Biochemist: The target is a nuclear transport factor 2 family protein from Bacteroidota, possibly a single domain of it.

Target sequence: MKKTIFIGLITLFTASIGFSQTKEQNAIKQTIISFSKAADKNDTKALDTYLDDNYRVVMNRLFGSKKVVVLPKSAYLDKIRTKEWGGDTRKVTFENVIVNNTAASAKVIFKGTKATFVSLINMVKDTNGNWKLISDTPMVK

Starting nanobody, numbered sequentially along the chain: EVQLVESGGGVVQPGGSLRLSCVASRIDFASLPFAWYRQTPGNQRDWLATILGHGYTKYADSVKGRFTVSRDNAKNTVYLQMNSLRPEDTALYYCRDFFGEYWGQGTLVTVSS

Backbone model:
Amino acid sequence: MKKTIFIGLITLFTASIGFSQTKEQNAIKQTIISFSKAADKNDTKALDTYLDDNYRVVMNRLFGSKKVVVLPKSAYLDKIRTKEWGGDTRKVTFENVIVNNTAASAKVIFKGTKATFVSLINMVKDTNGNWKLISDTPMVK
Amino acid sequence: EVQLVESGGGVVQPGGSLRLSCVASRIDFASLPFAWYRQTPGNQRDWLATILGHGYTKYADSVKGRFTVSRDNAKNTVYLQMNSLRPEDTALYYCRDFFGEYWGQGTLVTVSS
């Protein structure tokens, strides 16, 4: 009887943990999909809502640069606003989503009409319980 | 502190040409991409062209085939050659390093008949 009760309690505990992780992973995926759609539409107002105030794109020797370049949120939004970036129709797929309390990471494939990017994205959960993008480290595939 | 100075603007007739220059200082110029933008009164700045450190170029559809961006790394200078100019090309033209947050004063181009 004690062993059966212990097994039942452990199973219930692990099921609850699994459900909670799945719920958070789905929220993160939906936020990234919404972020991608907003960028494709050049909708900077919507983009602002998915991005933490300290959001940055970290580019390691992309676009002809010989160094690491960090693009803060305001500069990223400017490129979307001016249509230098955005205006594509990207398909979003996920390879990994890892949740660690109020932080998370995702490996995300953005397949566009002109290029495919594989991004390592970091997420943070704000005090209202909403997931926000805090960083993106993209590579061209 | 990075400084970008645009020049070469002026008044031209429709169909005319201008070459804009952007001189950069206090920067590792050869390692950075640069871009050209323009702005009309009451409107946001629009992106026109990008040139990467290795010389690769990209253009907005509105200027493709008429404008050419180039760079001279020895002179820390980016150029915008503007051909077949139209009245709607009248604007204040800016250069900025591709990743930078700051704008220069710009150079005015007026295309009028």

Structural biologist: All structures and binding outcomes here are computed, not measured.

Biochemist: How does p.Phe98Glu, in the binder's CDR3, alter the predicted interaction?

Structural biologist: It diminishes it. Phe98 packs against the target's Phe63, Lys79, Glu84 and Trp85, and its backbone hydrogen-bonds to Lys79. With glutamate, no reliable pose emerges. Losing the ring and putting negative charge near Glu84 may both hurt.

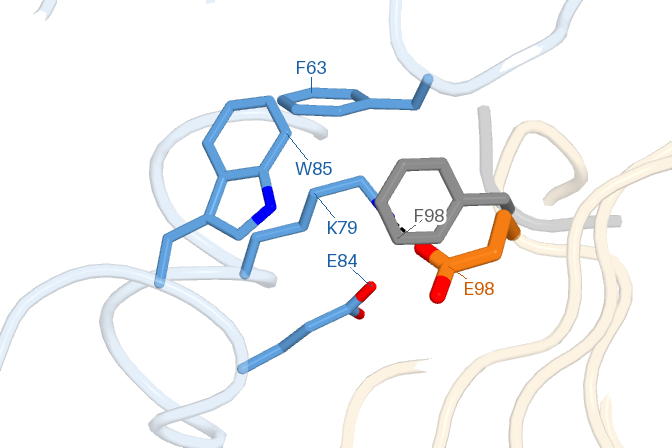
The p.Phe98Glu site with target Phe63, Lys79, Glu84 and Trp85; close-ups show the old side chain gray, the new one orange and target residues blue. Dashes in these pictures mark polar contacts in a single prediction; the text goes by what most predictions agree on, which may be fewer bonds.

Biochemist: Would p.Gly53Asp, in CDR2, likely compromise the binder's hold?

Structural biologist: No, the predicted hold tightens, making this the parent sequence. Glycine grazes the target's Phe63 and Gly64, while aspartate grazes Gly64 and Lys66, whose positive charge may suit it. Elsewhere, binder Trp47 gains a backbone-to-backbone hydrogen bond with target Thr82, and binder Phe98 stops packing on target Glu84.

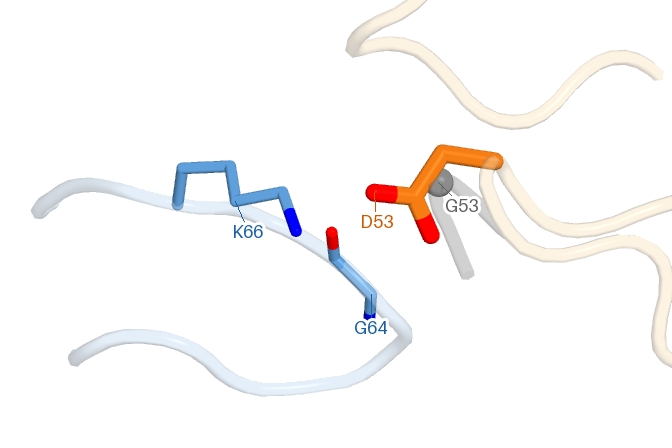
The p.Gly53Asp edit beside target Gly64 and Lys66.

Biochemist: Would p.Asp53Ile be preferred over the parent sequence?

Structural biologist: No, the parent is predicted to bind better. Isoleucine packs against the target's Gly64, which aspartate only brushes, but that apparently cannot replace a negative charge near Lys66.

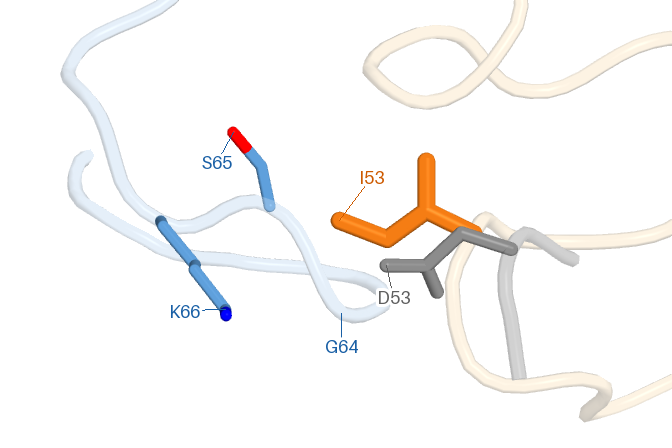
The p.Asp53Ile edit with target Gly64, Ser65 and Lys66.

Biochemist: True or false: p.Asp53Ser weakens predicted binding.

Structural biologist: True. Serine turns a glancing contact into a hydrogen bond to the target's Gly64 backbone, and binder Phe99 gains packing on target Ser65. Those gains don't explain the decline, though the missing charge might.

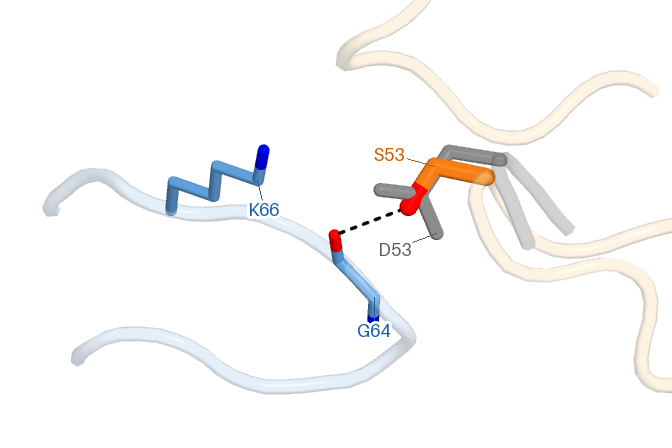
The p.Asp53Ser edit near target Gly64 and Lys66.

Biochemist: Is p.Asp53Pro expected to enhance or reduce affinity?

Structural biologist: It is expected to reduce it, so Asp53 stays. Proline rests against the target's Gly64, but it too is uncharged, and it may also constrain the binder's loop.

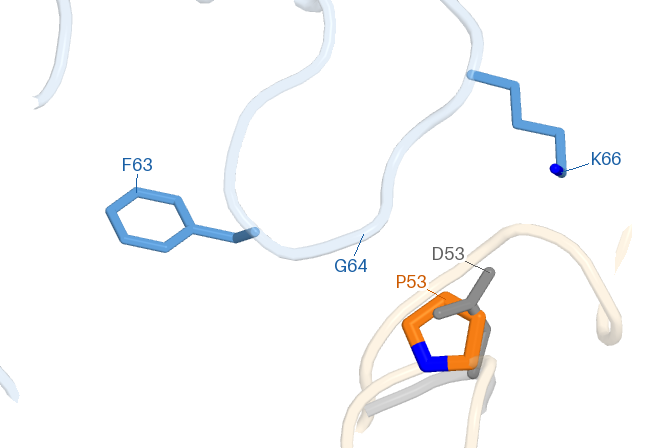
The p.Asp53Pro edit with target Phe63, Gly64 and Lys66.

Biochemist: Is the p.Phe98Val variant a stronger binder in the predictions?

Structural biologist: No, it is predicted to be far weaker. In the current parent, Phe98 lies against the target's Met59, Lys79 and Trp85, with its backbone bonded to Lys79. Valine yields no dependable pose, perhaps because it is too short to span those residues.

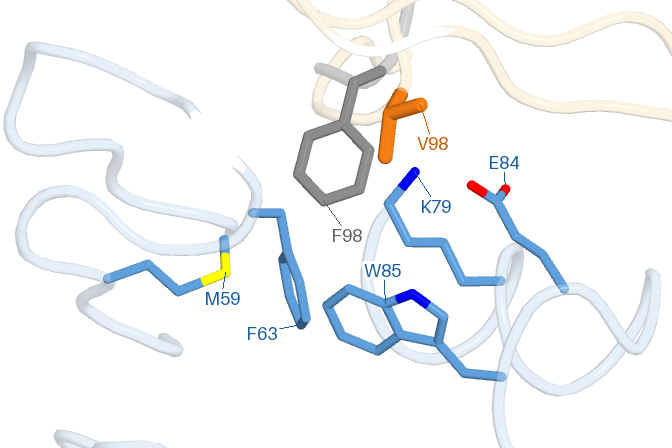
The p.Phe98Val site among target Met59, Phe63, Lys79, Glu84 and Trp85.

Biochemist: What does p.Phe98Ile do to the modelled interaction?

Structural biologist: It greatly diminishes it, and the binder cannot be placed with confidence. Isoleucine is larger than valine, but still lacks the flat face that phenylalanine offers the target's Met59 and Trp85.

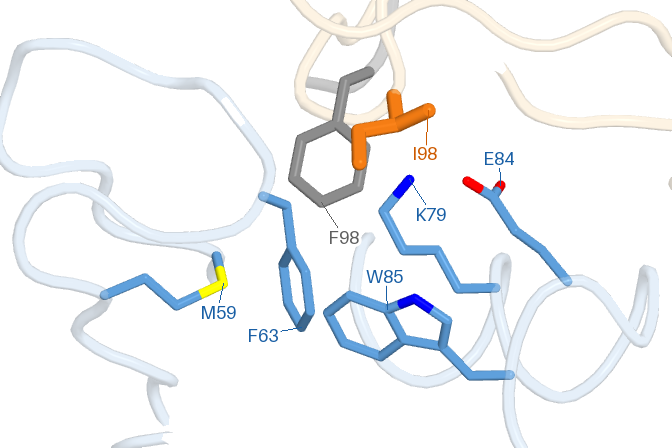
The p.Phe98Ile site with target Met59, Phe63, Lys79, Glu84 and Trp85.

Biochemist: Is p.Arg96Ile, in CDR3, likely to loosen the binder's grip?

Structural biologist: Yes, the predicted grip loosens. Arg96 forms a salt bridge with Asp78 on a target helix, whereas isoleucine makes no lasting contact. Binder Arg45 takes over that bridge and gains a backbone hydrogen bond to target Arg81, while binder Lys58 bonds to the target's Glu84 backbone. These gains evidently fall short, and binder Trp47 also loses its bond to target Thr82.

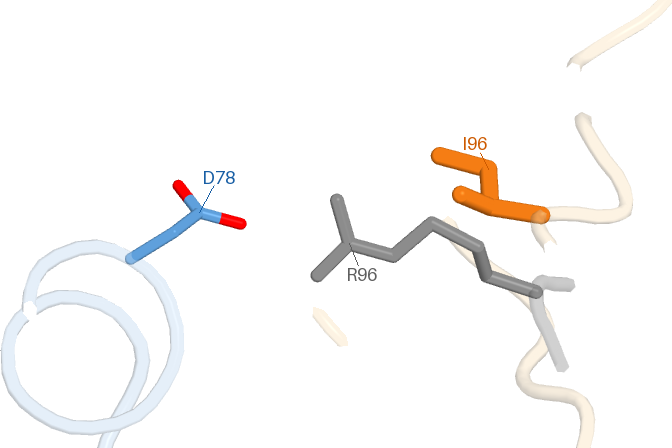
The p.Arg96Ile edit and target Asp78.

Biochemist: Would p.Phe98Arg engage the target better than the parent sequence?

Structural biologist: No, the parent is predicted to bind far better, and the variant has no convincing pose. Arginine could in principle pair with the target's Glu84, but a flexible cation near Lys79 seems a poor substitute for the ring's packing.

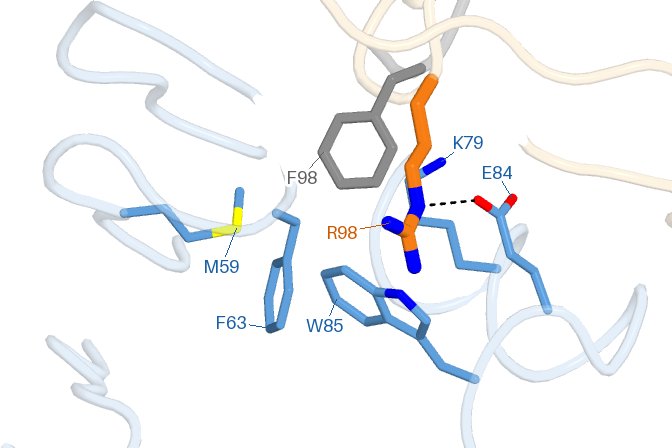
The p.Phe98Arg site amid target Met59, Phe63, Lys79, Glu84 and Trp85.

Biochemist: True or false: p.Ala35Phe, in CDR1, makes a weaker predicted binder.

Structural biologist: True, much weaker. Alanine just reaches the target's Glu84, and with phenylalanine the placement becomes uncertain. A ring may crowd this part of the interface.

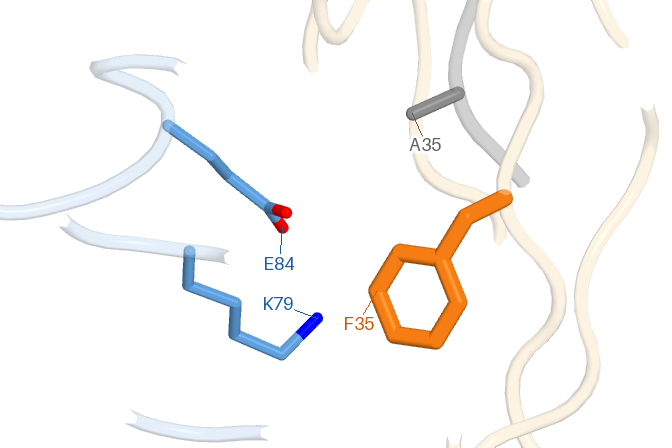
The p.Ala35Phe site with target Lys79 and Glu84.

Biochemist: Should we expect p.Pro33Val, in CDR1, to raise or lower affinity?

Structural biologist: Expect it to fall sharply, with no trustworthy pose. Pro33 has no consistent target contact, so contacts don't explain this. Its rigid ring may help shape the binder's loop.

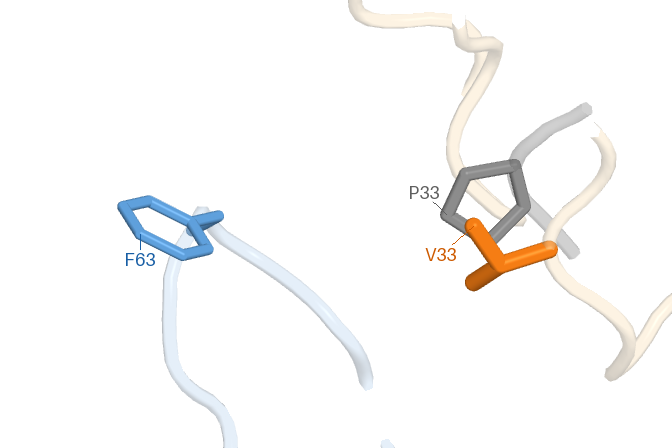
The p.Pro33Val site and target Phe63.

Biochemist: Does p.Ala35Val give a stronger binder?

Structural biologist: No, it is modelled as far weaker, without a reliable pose. Even modest branching is poorly tolerated where alanine skims the target's Glu84, which suggests there is little spare room.

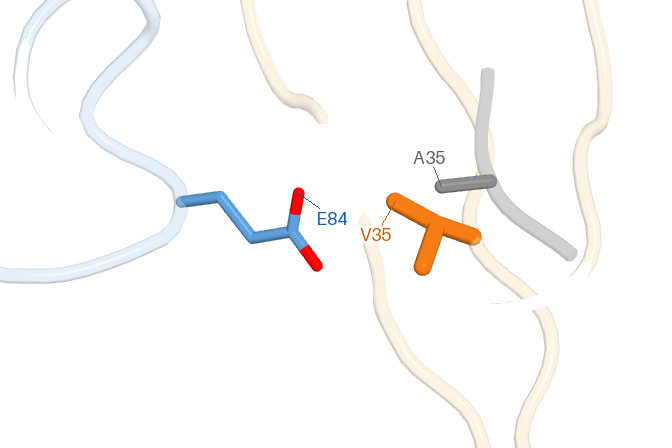
The p.Ala35Val site beside target Glu84.

Biochemist: How does p.Arg96Phe change the predicted interaction?

Structural biologist: It diminishes it severely, leaving no credible pose. Phenylalanine cannot reproduce arginine's salt bridge to the target's Asp78. Since isoleucine also loses that bridge and suffers less, the ring's bulk may be an added burden.

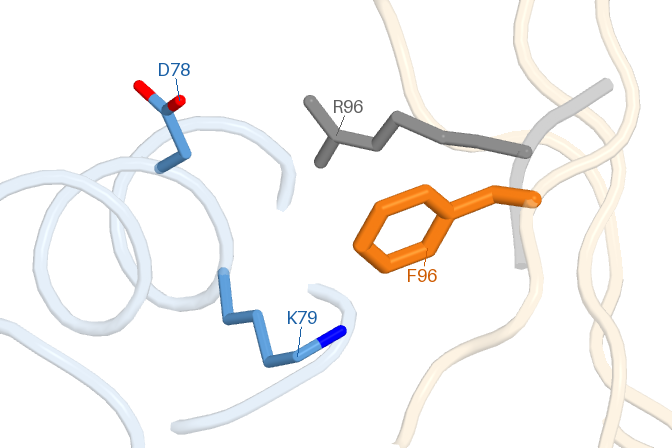
The p.Arg96Phe site with target Asp78 and Lys79.

Biochemist: Would p.Phe98Leu likely compromise the hold on the target?

Structural biologist: Yes, the predicted hold is far poorer and the pose unresolved. Leucine keeps much of phenylalanine's hydrophobicity, so the surface around the target's Met59 and Trp85 seems to need aromatic shape as well.

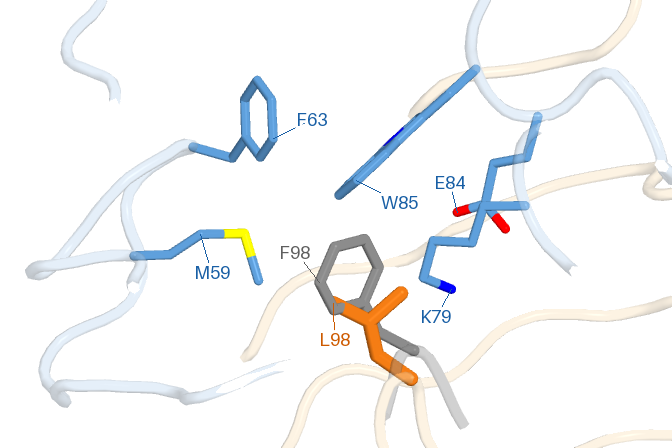
The p.Phe98Leu site among target Met59, Phe63, Lys79, Glu84 and Trp85.

Biochemist: Would p.Arg96Tyr be favored over the parent sequence?

Structural biologist: No, predicted binding is much better for the parent. Tyrosine gives no dependable pose. Its hydroxyl can donate a hydrogen bond, but apparently cannot stand in for a positive charge facing the target's Asp78.

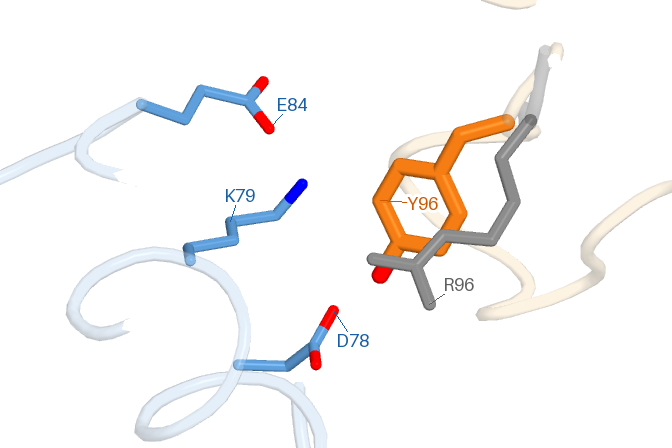
The p.Arg96Tyr variant laid onto the parent's pose, with target Asp78, Lys79 and Glu84.

Biochemist: True or false: p.Leu52Phe, in CDR2, weakens predicted binding.

Structural biologist: False, predicted binding strengthens, and this becomes the parent sequence. Both side chains pack against the target's Phe63, but two aromatic rings may fit together better. Binder Tyr37 and Glu101 gain packing on target Glu84 and Pro72, respectively. The improvement comes despite binder Arg96 now lying near the like-charged target Lys79.

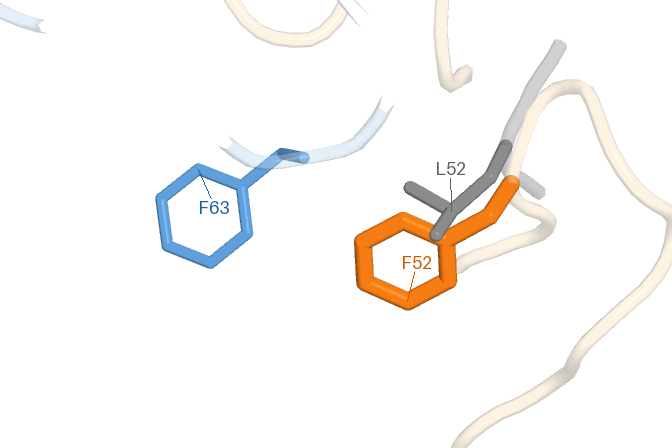
The p.Leu52Phe edit next to target Phe63.

Biochemist: With Phe52 in place, is p.Asp53Ser expected to enhance or reduce affinity?

Structural biologist: It is expected to reduce it greatly, so aspartate is retained. Asp53 packs against the target's Gly64 in this parent, while serine only skims Phe63 and Gly64, and binder Glu101 loses its packing on target Pro72. Serine makes no hydrogen bond to Gly64 this time, which may be why it costs more.

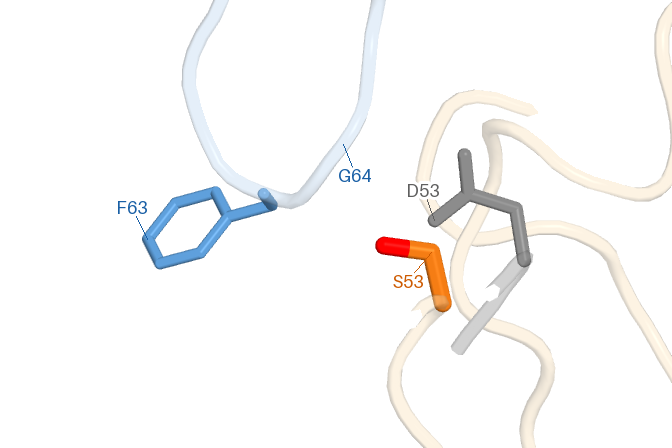
The p.Asp53Ser edit with target Phe63 and Gly64.

Biochemist: Is the p.Phe98Trp variant a stronger binder?

Structural biologist: Yes, it is predicted to be stronger, and the edit is kept. Here Phe98 packs against the target's Phe63 and Trp85. Tryptophan covers Met59, Leu71, Lys79, Glu84 and Trp85, keeps the backbone bond to Lys79 and adds a hydrogen bond to Glu84. A broader ring with an NH donor plausibly suits this partly hydrophobic, partly charged patch.

The pose also shifts, so the gain may not be entirely local. Binder Asp53 forms a salt bridge with target Lys67, the binder's Ser31 backbone bonds to that same lysine, and binder Thr50 bonds to target Glu84. Binder Tyr37 loses its hydrogen bond and packing with Glu84, and binder Phe99 leaves target Met59.

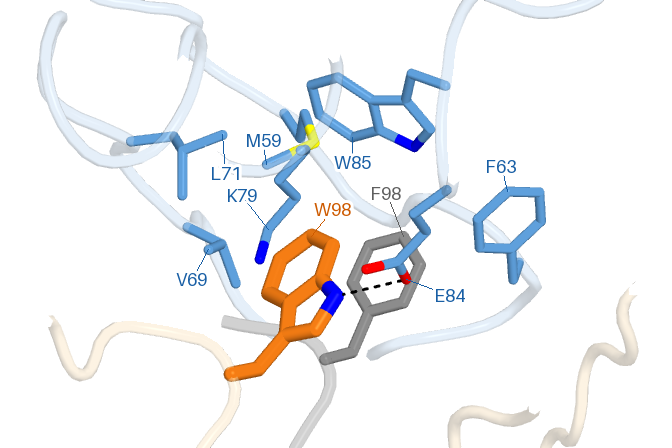
The p.Phe98Trp edit with target Met59, Phe63, Val69, Leu71, Lys79, Glu84 and Trp85.

Biochemist: Which design is best overall?

Structural biologist: The one carrying p.Gly53Asp, p.Leu52Phe and p.Phe98Trp. It is predicted to bind far better than the start, although its modelled interface is only moderately confident.

Final sequence: EVQLVESGGGVVQPGGSLRLSCVASRIDFASLPFAWYRQTPGNQRDWLATIFDHGYTKYADSVKGRFTVSRDNAKNTVYLQMNSLRPEDTALYYCRDWFGEYWGQGTLVTVSS

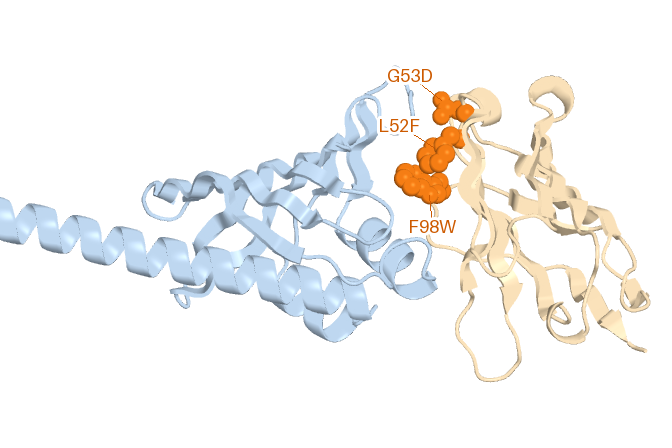
The whole final complex, with the target pale blue, the binder pale orange and side chains that differ from the start as orange spheres.

Biochemist: What does this target want from a binder?

Structural biologist: The predictions favor a large aromatic at binder position 98, with tryptophan the best tried, against the target's Met59, Leu71, Lys79, Glu84 and Trp85. They favor phenylalanine at 52 against target Phe63, arginine at 96 to pair with target Asp78, and aspartate at 53 by the loop bearing target Lys66 and Lys67.

Other contacts support these, though no step tests them directly. Binder Phe99 covers target Val69 and Leu71, binder His54 bonds to the target's backbone at Phe63 and Ser65, and framework Tyr37, Gln44 and Trp47 lie along the target's Arg81 to Glu84 stretch.

The predictions argue against aliphatic or charged residues at binder position 98, uncharged replacements at 53, and hydrophobic or aromatic ones at 96. They also favor keeping Pro33 and the small Ala35, since replacing either is costly even though they make little or no contact with the target.